# Side-chain replacements in a minibinder against an Alicyclobacillus DUF6504 family protein

The target is a DUF6504 family protein from *Alicyclobacillus*.

Target sequence: MSRIVRQPIAVCRWQADDPVAFVHRGEVHTIVEILDRWVEMGDWWQGEGERKMLWVWTDHNALFELECTKQSWFVYKAWD

Starting binder sequence: GPPPLVPKSATVTVTLPDGNKFTFTIKPGEEVSSKDLGKEDLLYDEDGKEPVTLIVSLRLDDDDDPNSWRLRVKVVDKNGNYVPYPLTIQPKIN

Backbone model:
Amino acid sequence: MSRIVRQPIAVCRWQADDPVAFVHRGEVHTIVEILDRWVEMGDWWQGEGERKMLWVWTDHNALFELECTKQSWFVYKAWD
Amino acid sequence: GPPPLVPKSATVTVTLPDGNKFTFTIKPGEEVSSKDLGKEDLLYDEDGKEPVTLIVSLRLDDDDDPNSWRLRVKVVDKNGNYVPYPLTIQPKIN
């Protein structure tokens, strides 16, 4: 089951322009694999901008959708 | 404010890096590619050597929220791998 949580995160390690580790709920997650990437628009009728999205699997055996909007990063969705 | 709209469809205008534009309509639950639109001759990789495919979908982001429709856009190469591609997308609700 996925949940939209949209919580700010700190990316603590990069490889080129890709995040490879981030802090979520006090724990460091290392990204094991980027499963998919896309750009997404939501409330475009209200002027909402583009979101860069990454679907990732981490070393905590966790799935997240990460969002980048205006260079700020979020965990957008989390799977339990 | 007015209640959120559930789109019947969206009209999407794509502007390519060379300034070429095309427009199409997409309905909830659909996925449309540049191949479906007959536009495969308009999109090429950074070197201009290999075609790439634009894929656009109109998706419900949260099954429990009927107002969570999102337009998702990606460009892929011949192997299905993501390609960072500079394009502009201008959706309009119908």

All structures and binding outcomes described here are computed predictions, not laboratory measurements.

## Candidate 1

As for leucine in place of the binder's Asp61 and valine in place of its Arg72, the design is predicted to bind worse. In the starting binder, loop residue Asp61 forms a salt bridge with target Lys77, while Arg72 on strand 5 pairs with target Glu40 and rests against Trp38. The variant cannot be placed reliably on the target. Losing these charge pairs is a plausible cause, and the starting design remains the baseline.

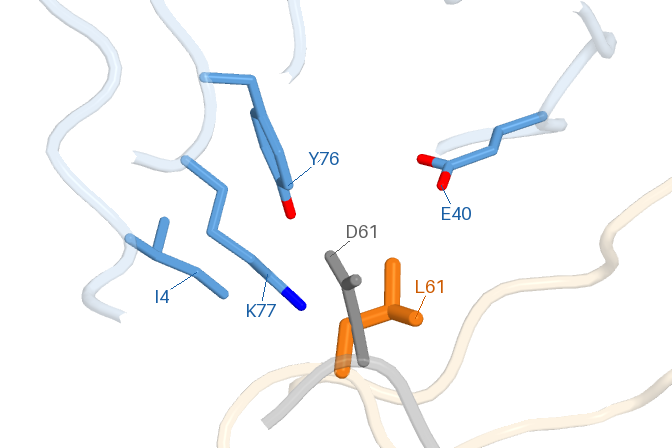
Leucine in place of Asp61 near target Ile4, Glu40, Tyr76 and Lys77, with the old side chain gray, the new one orange and target residues blue. Only one of the repeated predictions is pictured each time, with dashes for its possible hydrogen bonds; some don't hold up in repeat predictions, and the text doesn't count them.

## Candidate 2

With glutamate in place of Val73 and asparagine in place of Ile89, predicted binding stays level. Glu73 keeps the backbone hydrogen bond to target Val39 and adds packing against it, but brings a negative charge near target Glu50. Asn89 gives up isoleucine's contact with target Met41. Gains and losses may cancel, and neither replacement is kept.

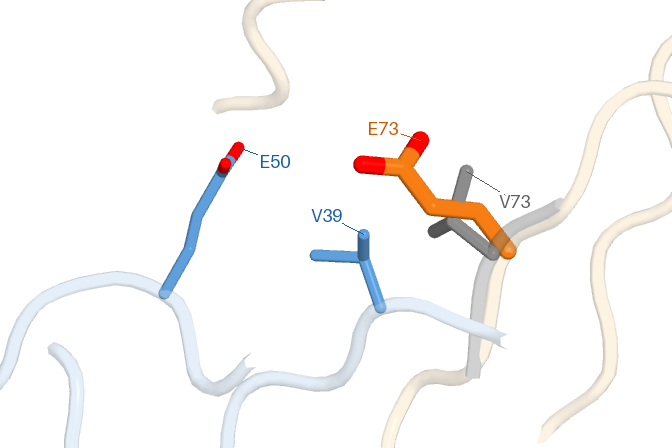
Glutamate in place of Val73, beside target Val39 and Glu50.

## Candidate 3

When you put asparagine in place of Ile55, modelled affinity holds. Neither side chain makes lasting contact with the target from this strand 4 position, which probably explains the indifference. The baseline keeps isoleucine.

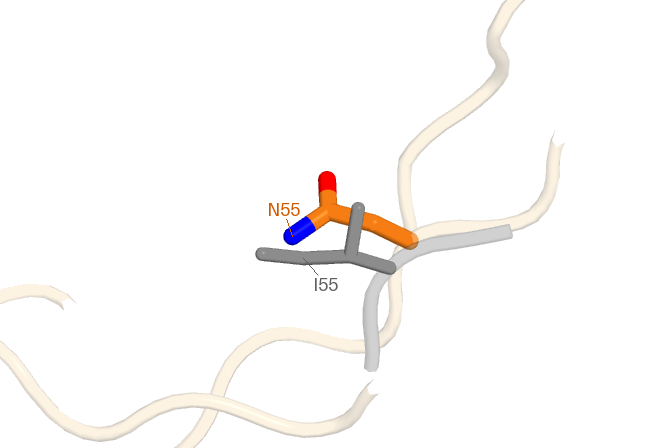
Asparagine in place of Ile55, with no target residue near enough to draw.

## Candidate 4

Substituting tyrosine in place of Trp69 and glutamine in place of Pro91 is neutral for predicted affinity. Trp69 only grazes target Gly42, so it has little to lose. Pro91 lies against target Met41 and Trp44, which glutamine merely brushes, and the binder's Arg70 also loses its salt bridge to target Glu40. The contacts do not explain why these losses are tolerated. The baseline stands.

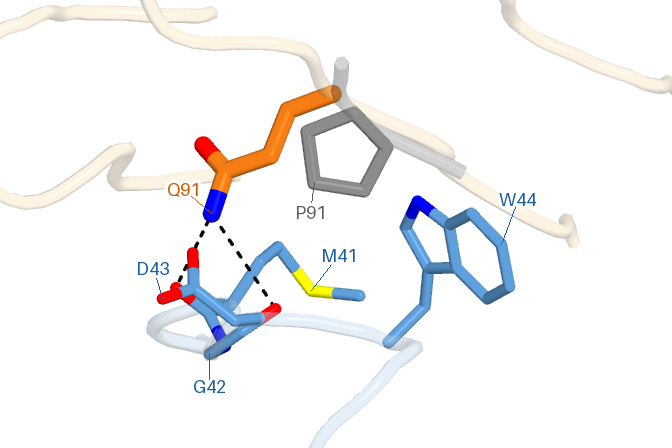
Glutamine in place of Pro91, beside target Met41, Gly42, Asp43 and Trp44.

## Candidate 5

For the variant with glycine in place of Arg72 and glutamate in place of Lys74, predicted binding deteriorates sharply. Both original side chains lie against target Trp38, with Arg72 pairing with target Glu40 and Lys74 with Asp36. No dependable bound arrangement emerges for the variant. Presumably glycine removes both packing and charge, while glutamate turns attraction to Asp36 into repulsion. Both replacements are dropped.

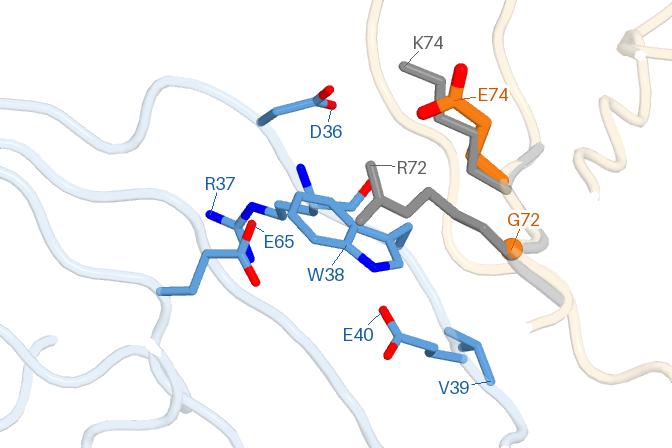
Glycine in place of Arg72 and glutamate in place of Lys74, overlaid on the baseline's pose beside target Asp36, Arg37, Trp38, Val39, Glu40 and Glu65.

## Candidate 6

As for phenylalanine in place of Tyr82, the binder is expected to bind about as well as before. Either ring reaches from this loop to lie against target Arg37, suggesting that the tyrosine hydroxyl contributes little. Tyrosine stays.

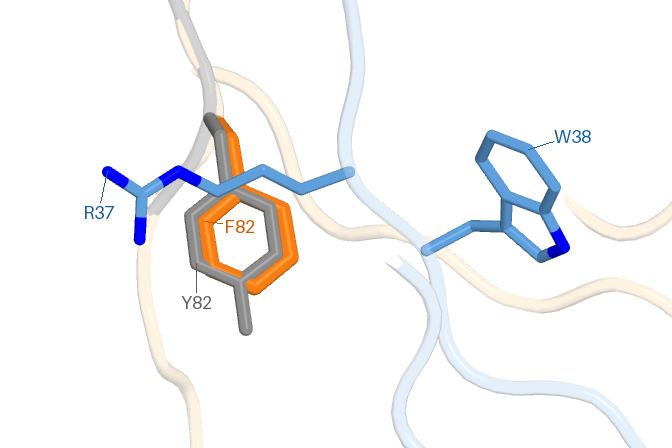
Phenylalanine in place of Tyr82, beside target Arg37 and Trp38.

## Candidate 7

With leucine in place of Ala10 and asparagine in place of Ile93, predicted binding rises. On strand 1, alanine scarcely reaches target Trp44, whereas the longer leucine settles against it. On strand 6, Asn93 trades isoleucine's packing against target Trp44 and Trp45 for a hydrogen bond to Trp44. A tryptophan residue offers both a broad nonpolar face and hydrogen-bonding groups, so either replacement could be responsible. Both enter the new baseline.

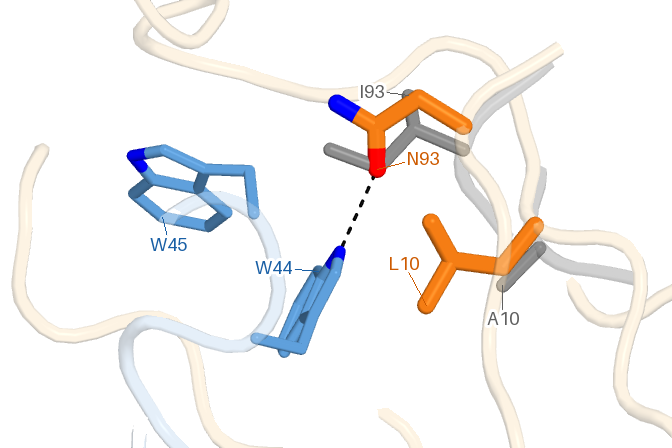
Leucine in place of Ala10 and asparagine in place of Ile93, beside target Trp44 and Trp45.

## Candidate 8

When you put lysine in place of Leu71, computed affinity falls. The backbone hydrogen bond to target Met41 survives, and lysine adds packing against target Met41 and Trp44 and a hydrogen bond to the Gly42 backbone. However, the binder's Asn93 loses its bond to Trp44. That loss, or the cost of holding a charge among nonpolar groups, may outweigh the added contacts. Leucine stays.

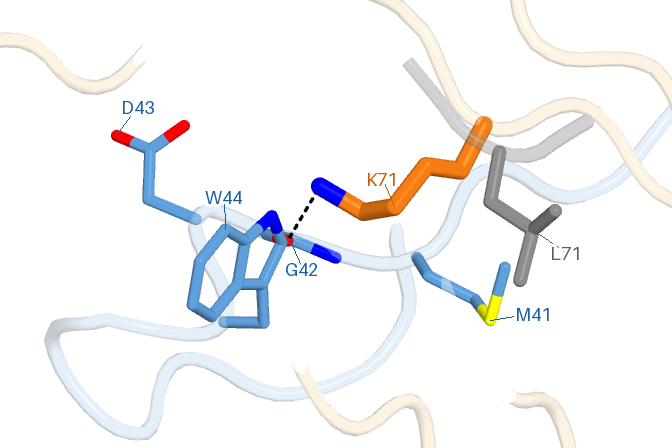
Lysine in place of Leu71, beside target Met41, Gly42, Asp43 and Trp44.

## Candidate 9

Substituting leucine in place of Pro3 and asparagine in place of Lys74 reduces predicted affinity. Position 3 has no stable target contact in either form. Asn74 still lies against target Trp38 but, being neutral, cannot form the salt bridge to Asp36. Hydrogen bonds from the binder's Asp61 and Arg70 to target Tyr76 also disappear. The missing charge is the likelier cause, and the baseline is retained.

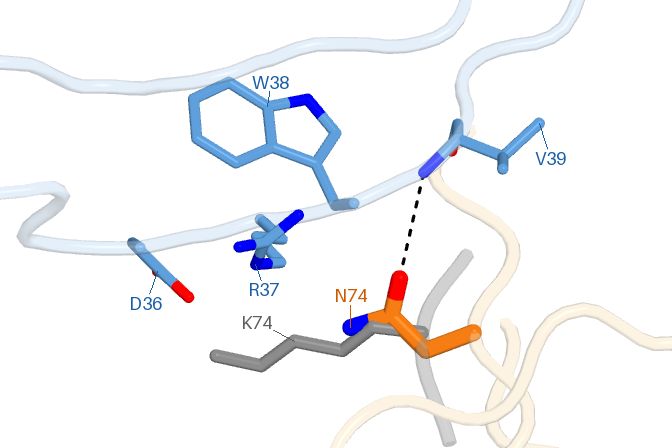
Asparagine in place of Lys74, beside target Asp36, Arg37, Trp38 and Val39.

## Candidate 10

For the variant with lysine in place of Gly1 and valine in place of Leu10, modelled binding is essentially unchanged. Position 1 does not engage the target, and valine still reaches target Trp44, so a somewhat smaller aliphatic side chain appears sufficient at position 10. Neither replacement is carried forward.

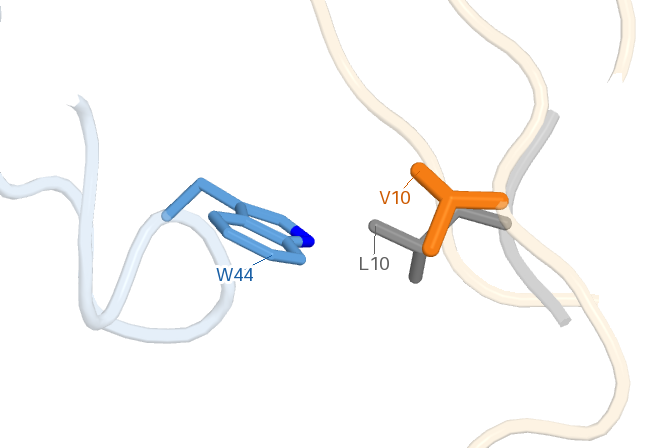
Valine in place of Leu10, beside target Trp44.

## Candidate 11

As for aspartate in place of Pro3 and phenylalanine in place of Val73, the binder ends up with better predicted binding. Phe73 preserves the backbone hydrogen bond to target Val39 and lays its ring against target Val39 and Glu50, packing that valine did not supply. The binder's Arg72 also gains packing against target Glu40. Asp3 makes no lasting contact, so the ring is the more plausible contributor, although the pair does not isolate it. Both replacements join the baseline.

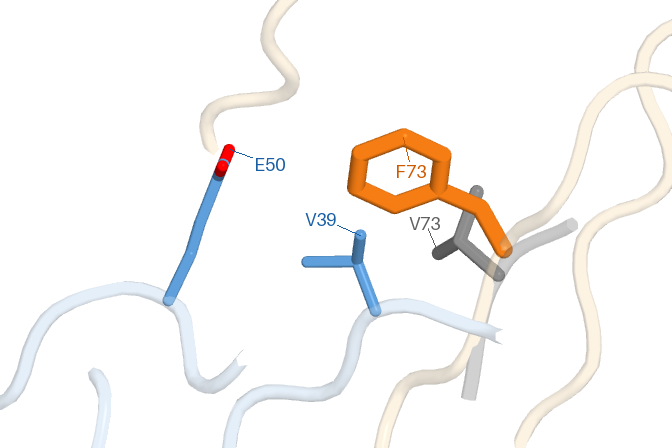
Phenylalanine in place of Val73, beside target Val39 and Glu50.

## Candidate 12

With tryptophan in place of both Ile89 and Pro91, predicted binding falls. Both strand 6 positions still touch target Met41, and position 91 still meets Trp44, but the binder's Phe73 loses its packing against target Glu50. The bulky rings may crowd an already occupied surface. The baseline stands.

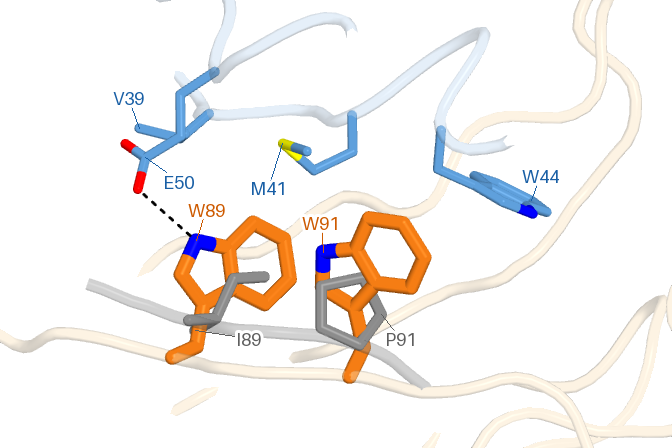
Tryptophan in place of Ile89 and Pro91, beside target Val39, Met41, Trp44 and Glu50.

## Candidate 13

When you put isoleucine in place of Pro4 and tryptophan in place of Arg72, expected affinity falls. Isoleucine preserves proline's contact with target Trp45. Trp72 still meets target Trp38 but loses both the salt bridge and the packing with Glu40, suggesting that aromatic bulk cannot stand in for arginine's charge. Neither replacement is kept.

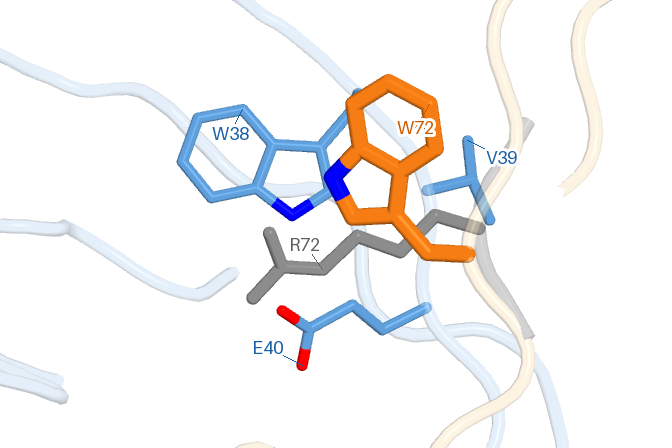
Tryptophan in place of Arg72, beside target Trp38, Val39 and Glu40.

## Candidate 14

Substituting aspartate in place of Tyr82 reduces modelled affinity. An acid might seem a natural partner for target Arg37, but Asp82 touches it without forming a salt bridge and sits near the like charge of target Asp36. Loss of the ring probably matters, and repulsion may add to the cost. The baseline keeps tyrosine.

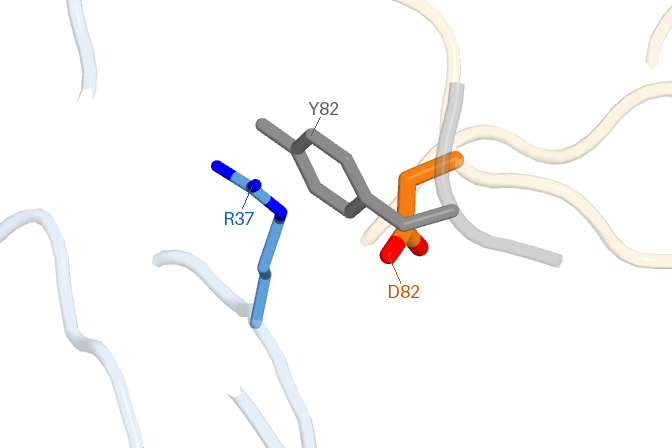
Aspartate in place of Tyr82, beside target Arg37.

## Candidate 15

For the variant with methionine in place of Phe73 and phenylalanine in place of Asn93, binding is predicted to deteriorate. Methionine retains contact with target Val39 but not Glu50. Phe93 exchanges the hydrogen bond to target Trp44 for packing against Trp44 and Trp45, much like the original isoleucine. Either change could be costly, and both are dropped.

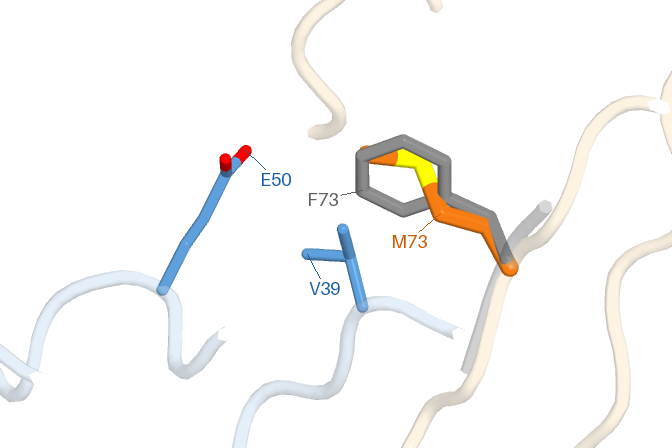
Methionine in place of Phe73, beside target Val39 and Glu50.

## Candidate 16

As for glutamate in place of Tyr82, the binder is computed to bind worse. Glutamate still touches target Arg37, again without a salt bridge, and shows no close approach to Asp36. Since both acids do worse while phenylalanine is tolerated, the shared problem is probably the loss of a flat ring against the arginine. Tyrosine remains.

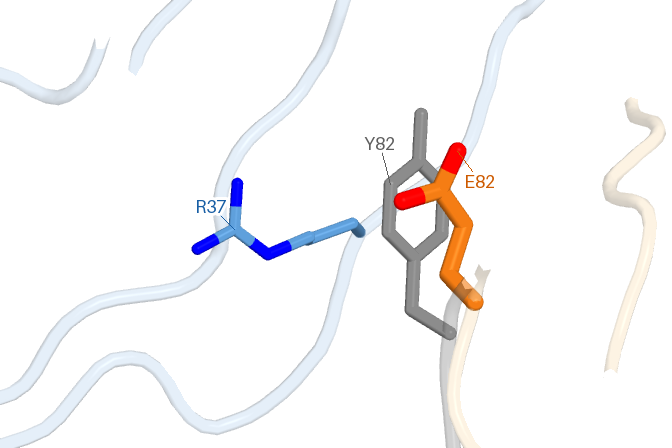
Glutamate in place of Tyr82, beside target Arg37.

## Candidate 17

With phenylalanine in place of Leu10 and leucine in place of Arg72, predicted binding falls. Phe10 maintains contact with target Trp44. Leu72, like tryptophan before it, keeps target Trp38 but lets go of Glu40. This again points to the salt bridge, although a cost from the larger residue at position 10 cannot be excluded. The baseline is unchanged.

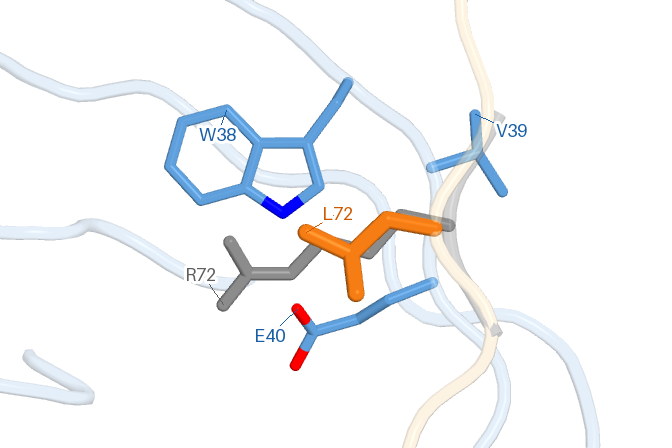
Leucine in place of Arg72, beside target Trp38, Val39 and Glu40.

## Candidate 18

When you put glutamine in place of Pro4 and valine in place of Phe73, modelled affinity falls. Valine keeps the backbone hydrogen bond but gives up the ring's packing against target Val39 and Glu50. This agrees with candidate 11, though Gln4 also loses contact with target Trp45 and may share responsibility. Neither replacement is adopted.

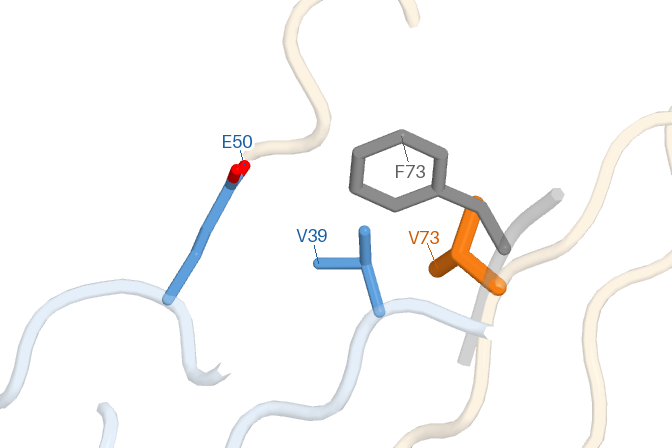
Valine in place of Phe73, beside target Val39 and Glu50.

## Candidate 19

Substituting tryptophan in place of Phe73 enhances predicted affinity. Trp73 keeps the backbone hydrogen bond and the packing against target Val39 and Glu50, and its larger ring extends to target Glu40 and Met41. The binder's Leu58 also gains contact with target Trp44. The improvement belongs to this single replacement, probably because the indole covers more of the target strand, and it is kept.

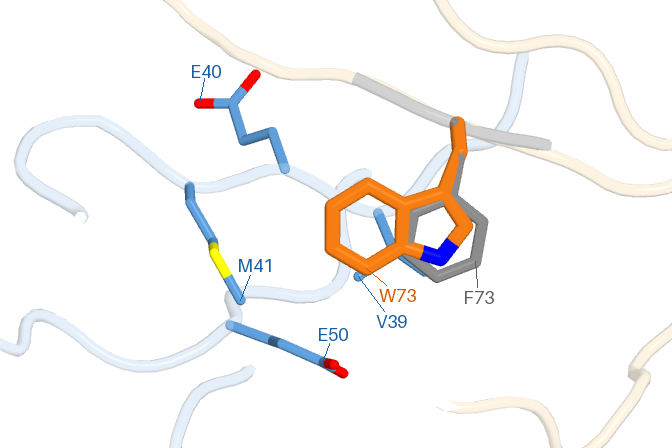
Tryptophan in place of Phe73, beside target Val39, Glu40, Met41 and Glu50.

## The final design

Candidate 19 is the best design overall and is predicted to bind far better than the start. It carries aspartate in place of Pro3, leucine in place of Ala10, tryptophan in place of Val73 and asparagine in place of Ile93, and its interface is modelled with confidence.

Final binder sequence: GPDPLVPKSLTVTVTLPDGNKFTFTIKPGEEVSSKDLGKEDLLYDEDGKEPVTLIVSLRLDDDDDPNSWRLRWKVVDKNGNYVPYPLTIQPKNN

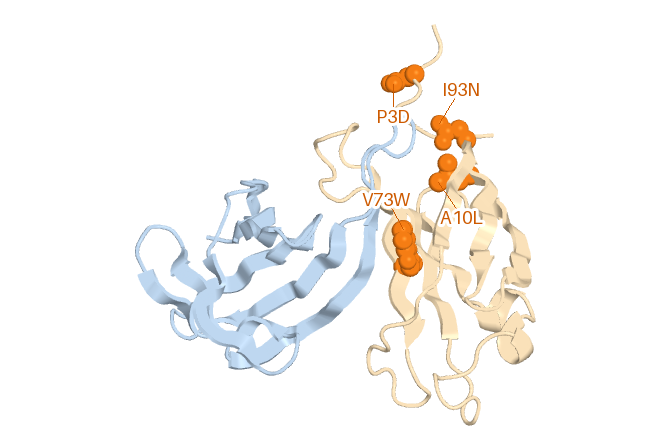
The whole final complex, with the target pale blue, the binder pale orange and side chains that differ from the start as orange spheres.

## What this target wants from a binder

The predictions favor a binder strand that pairs with the target's own, through backbone hydrogen bonds from positions 71 and 73 to target Met41 and Val39. Along it, they favor long positive side chains at 72 and 74, which lie against target Trp38 and pair with Glu40 and Asp36. Between them, position 73 does best with a large aromatic residue, especially tryptophan.

Around this strand, the favored design has an aromatic ring at 82 against target Arg37 and an aspartate at 61 opposite target Lys77. It surrounds target Trp44 with Leu10, Leu58, Leu71 and Pro91, plus a hydrogen bond from Asn93. Valine also appears to serve at 10, although positions 10, 61 and 93 are never changed alone.

The predictions argue against removing the positive charge at 72 or 74, placing lysine at 71 or an acid at 82, and putting tryptophan at both 89 and 91.